Side-chain chemistry of a nanobody against the toxin RelE

A helix that mixes charged and greasy side chains poses a double problem: a binder must cover the hydrocarbon while giving polar groups partners to replace the water they lose. Such a surface, with a neighboring strand, forms this site on RelE, the translation-repressing toxin of an alphaproteobacterial toxin-antitoxin system.

Target sequence: MEYTLCFSKTSLKNLVKIFANKRKVILEKLEQLRLDPYKTNNNIKKLIGYDAYRLRVGDYRVIYKINQGRLEILVINIDVRGEVYK

Starting nanobody sequence: EVQLVESGGGLVQPGGSLRLSCAASGFTFSDYFMSWVRQAPGKGLEWIGRIGALGTTVYNPSLKSLVTISRDNSKNTLYLQMNSLRAEDTATYYCARVSLLGISGPYGFDIWGQGTTVTVSS

Predicted structure:
Amino acid sequence: MEYTLCFSKTSLKNLVKIFANKRKVILEKLEQLRLDPYKTNNNIKKLIGYDAYRLRVGDYRVIYKINQGRLEILVINIDVRGEVYK
Amino acid sequence: EVQLVESGGGLVQPGGSLRLSCAASGFTFSDYFMSWVRQAPGKGLEWIGRIGALGTTVYNPSLKSLVTISRDNSKNTLYLQMNSLRAEDTATYYCARVSLLGISGPYGFDIWGQGTTVTVSS
């Protein structure tokens, strides 16, 4: 079962500002995530209050939602240093 | 100046194996996802698969038992290993660089090679 990656305007804006050598790692982890979004992963945490998850990639935090019915993963935000923890 | 050049095509007998190469130049190869696509004579493009910058592979389900995509970032080279070839695998094979957002869609390529032709025939 294979999910489609979708990006919010905010996540795209932040993604294009990240240097290519760091961005490639984020993209690789997102590819791995979409192939098996429920696989056990110590870098993933379910966020309380909203049906959303945080994936840690080095110093970056990726906030995303899973729409199981549509087989979609929506990347809401990509941030460094904890802005996504507010 | 940005270029992808495929090689290794040729005539191969049914049941045979072949490894294609794609030499990249003019960009930082190790930073990009890469893909293989083929086009049989008189037919449309058929996606073969994709490999991430760090080696994660995704394949067209109909081809996944026949092909293996790999890369050597130290040589700026992408590879396609094909096994158990059949006449239906006769095609021009292209390597392509995946654009930044190409992983969210089925075909998001910003640079293409010229292709190398594989003919599977007795």

All structures and outcomes here are computed, and none is measured. Numbering is sequential along each chain, and mutations are always in the binder.

At the start, the binder's CDR1 loop lies against target A20, K24, L27, E28 and E31. CDR2 hydrogen-bonds to target E28 and Q32, while CDR3 reaches a largely hydrophobic patch that includes target F7, V16 and L27. Each variant is made from, and compared with, the best design so far, called the working design.

1. Q: Is a gain, a loss or no change predicted from D31I+G55Q? A: A large loss. Binder D31 in CDR1 forms a salt bridge with target K24, and G55 in CDR2 makes a backbone hydrogen bond to target E28. The variant cannot be placed reliably on the target. Isoleucine removes the charge and glutamine may strain the loop, so either could be responsible. The starting design stays.

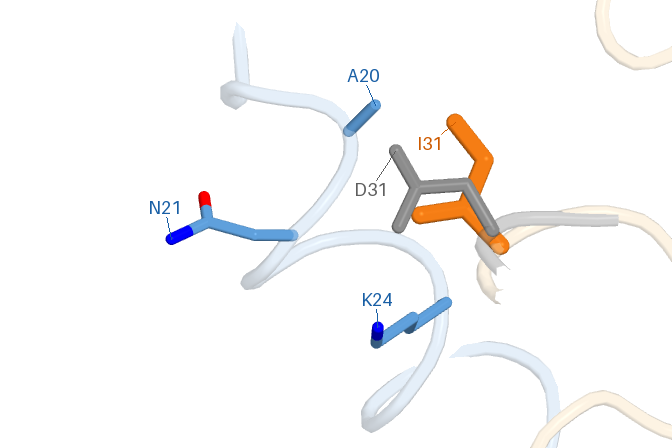
D31I laid onto the earlier pose, with the old side chain gray, the new one orange, and target A20, N21 and K24 blue. These views use one predicted model apiece and draw its polar contacts as dashes; the discussion ignores those that don't recur across predictions.

2. Q: True or false: V58A+G102N is expected to cost the binder some binding. A: False; predicted binding improves greatly. Binder V58 in CDR2 rests against target E31 and L35, which alanine only grazes. Position 102 in CDR3 has no lasting contact as either residue. Binder S30 also loses a hydrogen bond, and D31 and L101 some packing, so the contacts do not explain the gain. Both mutations enter the working design.

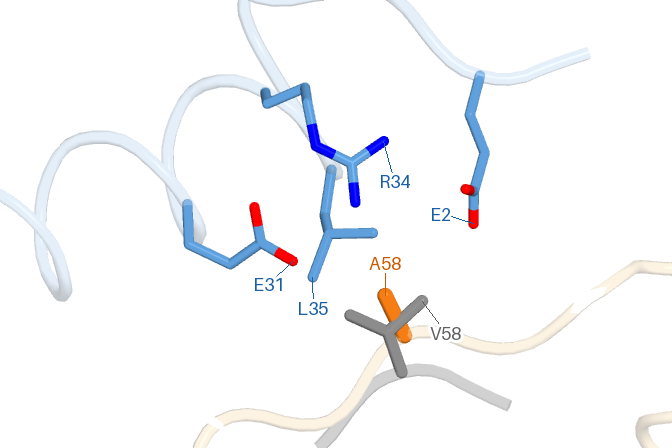
V58A beside target E2, E31, R34 and L35.

3. Q: Is L54Y+G105Y modelled as a weaker or stronger partner for the target? A: Weaker, it appears. Binder L54 in CDR2 lies against target V25 and E28, with a backbone hydrogen bond to E28. Tyrosine keeps these and adds contact with target K24, while CDR3 position 105 has no steady partner before or after. The contacts leave the loss unexplained, and neither mutation is kept.

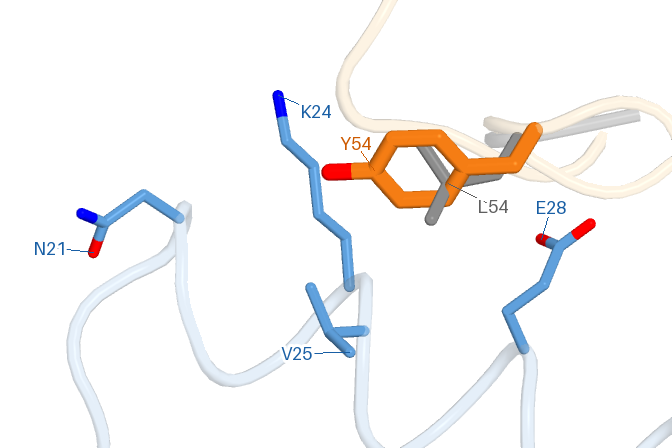
L54Y beside target N21, K24, V25 and E28.

4. Q: Does T56S+P106L gain or lose predicted affinity? A: It loses a great deal. Binder T56 in CDR2 hydrogen-bonds to target E28 and Q32 and packs against both and E31; P106 in CDR3 has no regular contact. No dependable pose emerges afterward. Serine keeps the hydroxyl but lacks threonine's methyl, and leucine frees a backbone that proline restrains, so packing or loop shape may suffer.

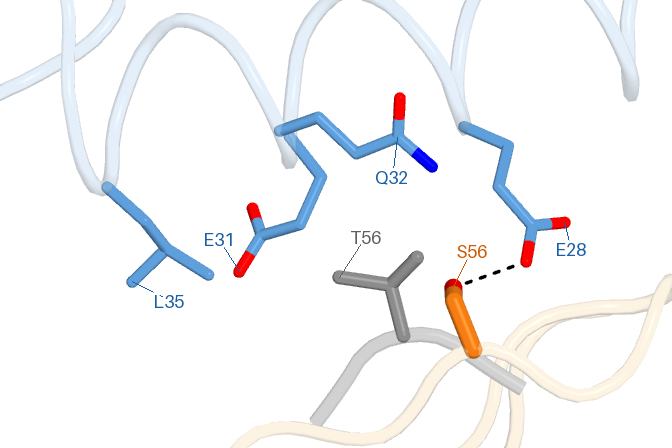
T56S beside target E28, E31, Q32 and L35.

5. Q: In your view, would G52R+P106I make the modelled binder stick better? A: No, predicted binding is far worse. Binder G52 in CDR2 just brushes target E28, P106 has no steady partner, and the variant's placement is uncertain. Although arginine could pair with glutamate, there may be no room for it where glycine sits. Losing the proline is another possible cause.

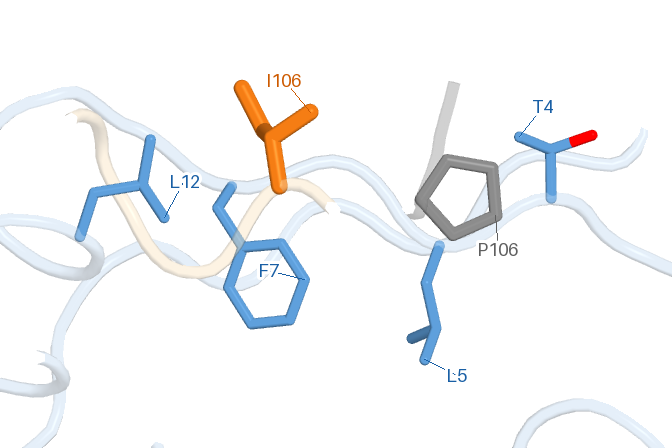
P106I laid onto the earlier pose, with target T4, L5, F7 and L12.

6. Q: Gain, loss or no change from L54K+Y107W? A: A large predicted loss. Binder L54 covers target V25 and E28, whereas Y107 in CDR3 makes no consistent contact. The variant finds no convincing pose. Lysine may be a poor cover for the greasy target valine despite the acid nearby, or the larger tryptophan may disturb CDR3.

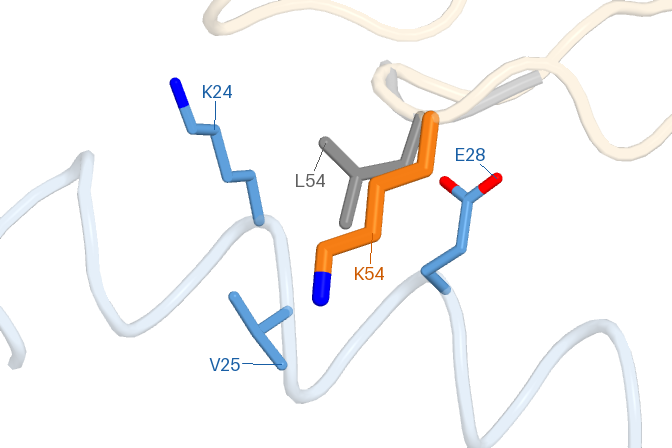
L54K laid onto the earlier pose, with target K24, V25 and E28.

7. Q: True or false: D31Y+P106Y would reduce computed binding. A: True, and severely. Binder D31 touches target A20 and pairs with target K24, while P106 has no stable contact. The new complex is too uncertain to read. Neutral tyrosine cannot replace the salt bridge, but the simultaneous loss of proline prevents blaming that alone.

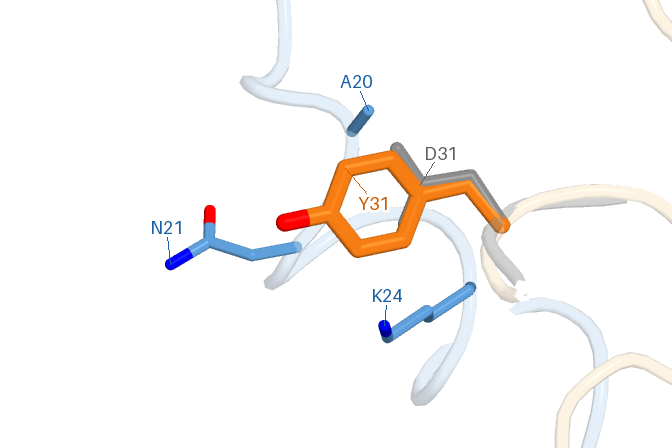
D31Y laid onto the earlier pose, with target A20, N21 and K24.

8. Q: Is T57E+L100V a weaker or stronger partner for the target? A: Stronger, by prediction. Binder position 57 in CDR2 skims target L35 as either residue. In CDR3, L100 leans on target R23, whereas valine lightly touches target L12, L15 and L27. A shorter, branched side chain may suit these leucines, though the glutamate could also contribute. Both mutations join the working design.

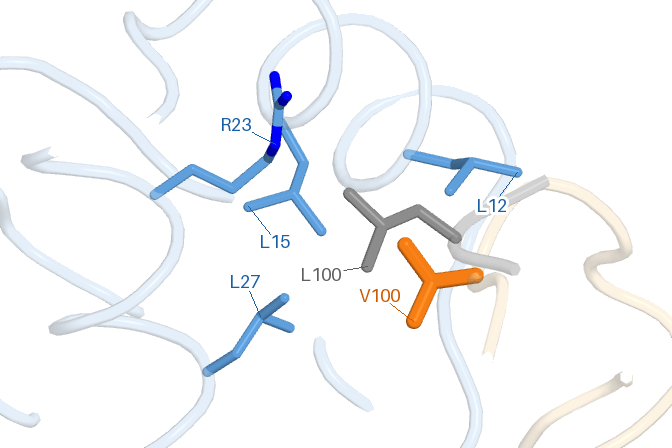
L100V beside target L12, L15, R23 and L27.

9. Q: Tell me whether P106S gains or loses affinity. A: It loses predicted affinity. Binder P106 has no persistent contact; serine grazes target L5, and binder D31 picks up contact with target N21. Since these additions do not account for a loss, proline probably helps by shaping CDR3. Its removal may therefore have contributed in variants 4, 5 and 7.

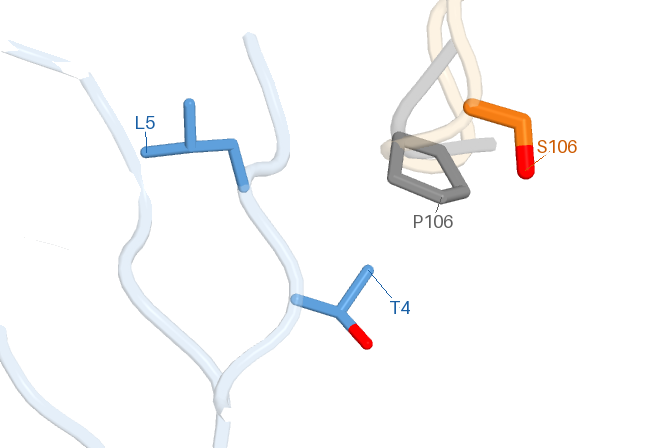
P106S beside target T4 and L5.

10. Q: Would you expect D31F+Y107K to make the binder stick better? A: No, modelled binding becomes much worse. Binder D31 lies against target A20 and K24, pairing with the lysine, while Y107 has no fixed partner. The variant has no trustworthy pose. Phenylalanine offers surface but no negative charge, and lysine at 107 may separately unsettle the loop.

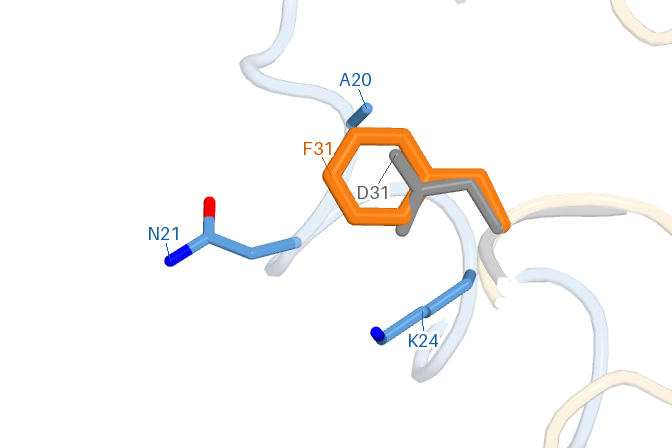
D31F laid onto the earlier pose, with target A20, N21 and K24.

11. Q: Gain, loss or no change from G105N? A: A predicted gain. Binder G105 in CDR3 faintly touches target L5, and asparagine has no steady contact there. Elsewhere, binder A58 now settles against target L35, and V100 against target L27. The benefit belongs to this mutation but seems indirect, perhaps through a loop shape that seats the binder better. The working design takes N105.

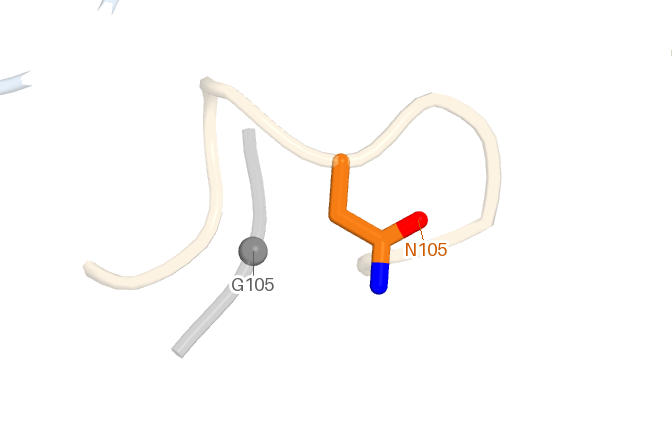
G105N, with the old binder laid onto the new pose and no target residue close enough to draw.

12. Q: True or false: S30A+T56Q would cost the binder some predicted binding. A: True, a great deal. Binder S30 in CDR1 scarcely reaches target K24, whereas T56 hydrogen-bonds to target E28 and Q32. The variant cannot be positioned with confidence. Glutamine also forms hydrogen bonds, but its extra length may misplace them. That is the likelier cause, though S30A is not excluded.

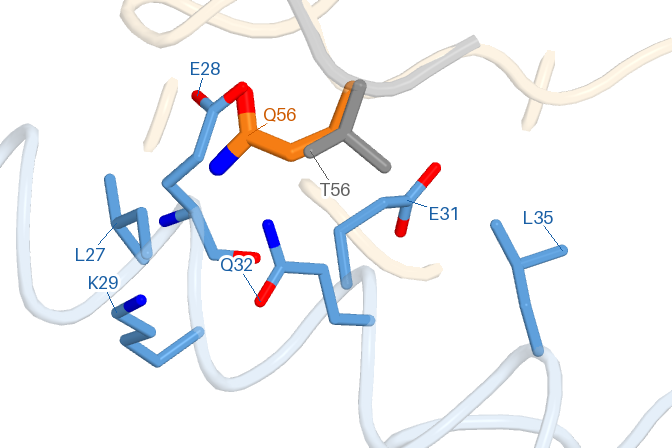
T56Q laid onto the earlier pose, with target L27, E28, K29, E31, Q32 and L35.

13. Q: Is the A53L variant a weaker or stronger partner? A: Far weaker, the prediction suggests. Binder A53 in CDR2 sits against target K24 and makes a backbone hydrogen bond to target E28. With leucine, no reliable pose remains. The space probably fits a methyl group, and extra bulk may push the loop away from the glutamate. Alanine stays.

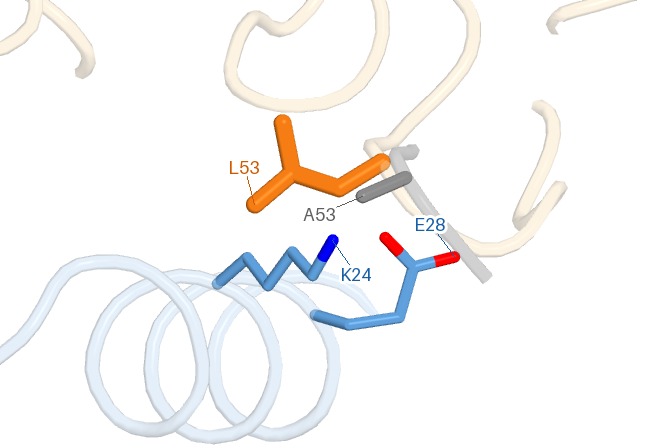
A53L beside target K24 and E28.

14. Q: Does G52K+A58I gain or lose affinity? A: Computed affinity falls sharply. Binder G52 lies at the edge of target E28 and A58 rests on target L35; their replacements cannot be placed reliably. Both add bulk to CDR2. Crowding would agree with variant 5 at position 52 and variant 2 at position 58, although neither position is tested alone.

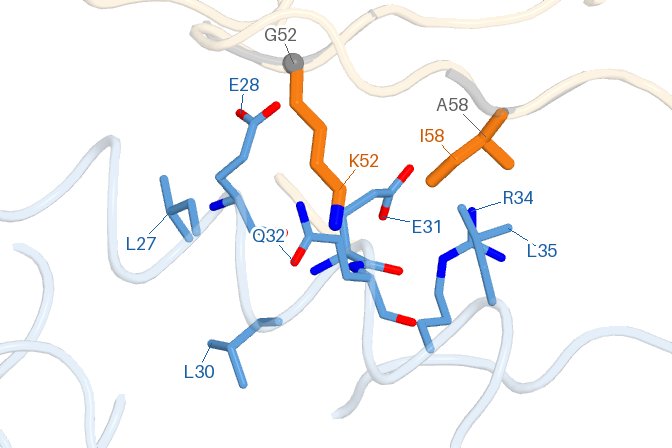
G52K+A58I laid onto the earlier pose, with target L27, E28, L30, E31, Q32, R34 and L35.

15. Q: What is your view: does D31Q+T56H help the binder stick? A: No, predicted binding is far poorer. Binder D31 supplies the salt bridge to target K24, and T56 the hydrogen bonds to target E28 and Q32. The variant yields no credible pose. Both replacements are polar, but glutamine lacks the charge and a histidine ring is unlikely to mimic a compact hydroxyl.

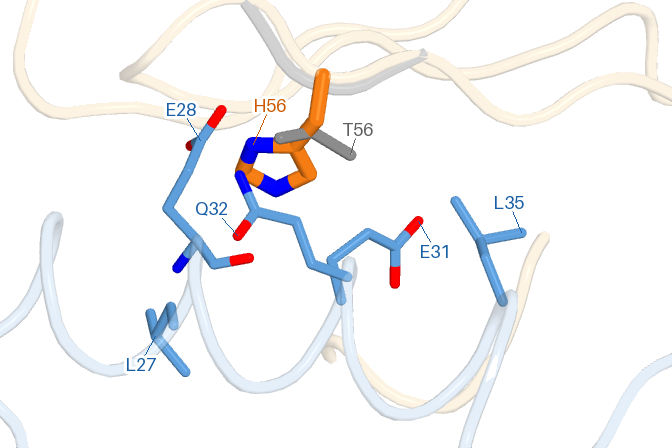
T56H laid onto the earlier pose, with target L27, E28, E31, Q32 and L35.

16. Q: Gain, loss or no change from A53L+E57T? A: A large computed loss. Binder A53 engages target K24 and E28, while E57 only brushes target L35. The variant's pose is unresolved. A53L is enough to do this in variant 13, and restoring the original threonine at 57 does not rescue it.

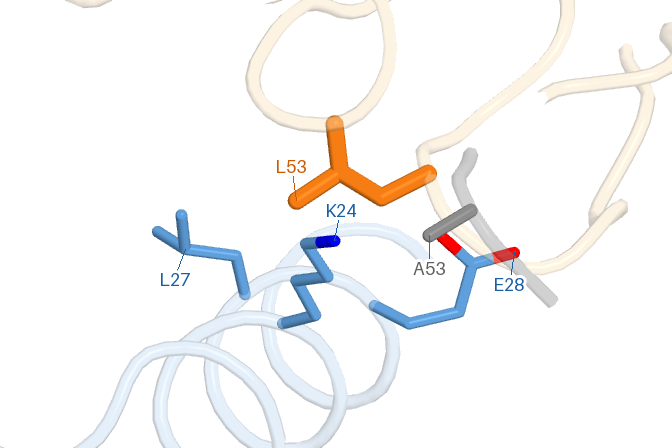
A53L beside target K24, L27 and E28.

17. Q: True or false: A53L+L54Q is predicted to weaken binding. A: True, by a wide margin. Binder A53 and L54 cover target K24 and V25 respectively, and both make backbone hydrogen bonds to target E28. Again no secure placement results. Crowding at 53 could explain everything, so little can be learned about glutamine at 54.

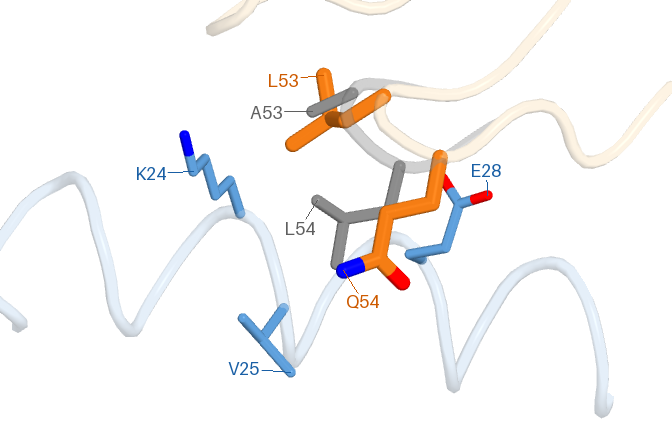
A53L+L54Q beside target K24, V25 and E28.

18. Q: Is L54G+V100L a weaker or stronger partner? A: Much weaker, as modelled. Glycine at binder 54 keeps the backbone hydrogen bond to target E28 but gives up packing on V25 and E28. Leucine at binder 100 keeps target R23 and trades L27 for L15 and V16. Binder D31 also slips off target A20, and F33 and T56 lose packing against target E28. The interface seems to loosen broadly, and either mutation could contribute.

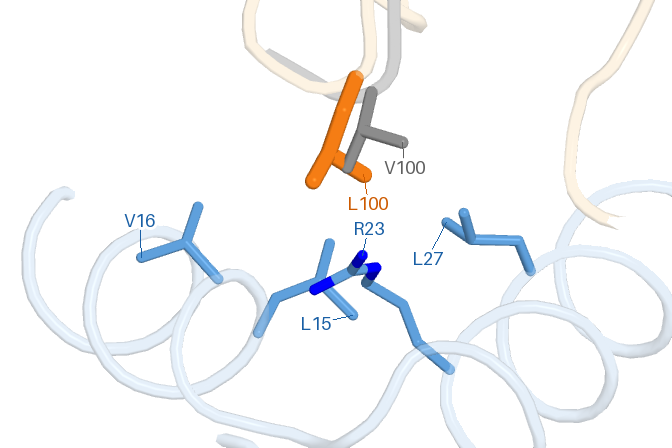
V100L beside target L15, V16, R23 and L27.

19. Q: Tell me whether V100I+I103Q gains or loses affinity. A: It loses much predicted affinity. Binder position 100 shifts from target R23 and L27 to L15 and V16. Also in CDR3, I103 covers target F7 and L27, whereas glutamine holds no steady contact. Binder A58 loses packing on target L35, and binder S104 its hydrogen bond to the target L5 backbone. New contacts from binder D31, P106 and Y107 to target N21, F7 and E31, respectively, do not compensate. Withdrawing both side chains from greasy target L27 is a plausible cause.

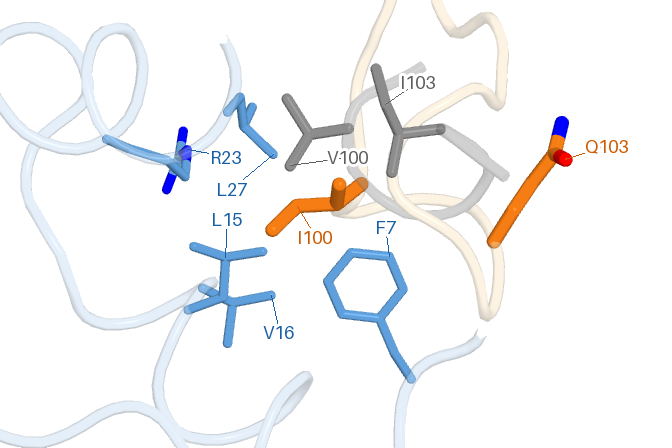
V100I+I103Q beside target F7, L15, V16, R23 and L27.

The best design overall is variant 11, which carries T57E+V58A+L100V+G102N+G105N relative to the start. It is predicted to bind far better than the starting design, and its interface is modelled with confidence.

Final sequence: EVQLVESGGGLVQPGGSLRLSCAASGFTFSDYFMSWVRQAPGKGLEWIGRIGALGTEAYNPSLKSLVTISRDNSKNTLYLQMNSLRAEDTATYYCARVSVLNISNPYGFDIWGQGTTVTVSS

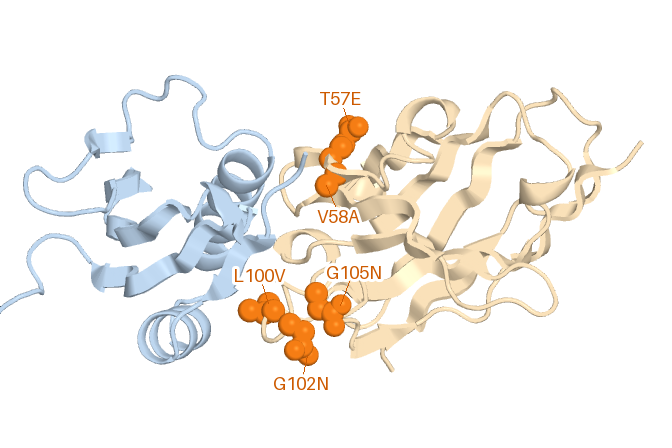
The whole final complex, with the target pale blue, the binder pale orange and the side chains that differ from the start as orange spheres.

What does this target want from a binder? The predictions favor a CDR2 fitted closely around target E28, held by backbone hydrogen bonds from binder positions 53 to 56. They favor small residues at 52, 53, 55 and 58, leucine at 54 over target V25, and threonine at 56 to reach target E28 and Q32. Salt bridges flank this center, from binder D31 to target K24 and binder R50 to target E31, while binder F33 covers target L27, E28 and E31. Binder R50 and F33 are never varied, so their roles rest on the structure alone.

In CDR3, the predictions favor hydrophobic V100 and I103 against target L27, with L101 on target V16 and S104 bonded to the target L5 backbone. Binder N105 and P106 help without steady contact, probably through loop shape.

The changes to avoid, by prediction, are added bulk at binder 52 or 53, loss of the acid at 31, replacement of L54, T56 or P106, and a polar residue at 103. Only A53L, G105N and P106S are tested singly, so the other preferences remain inferences from paired mutations.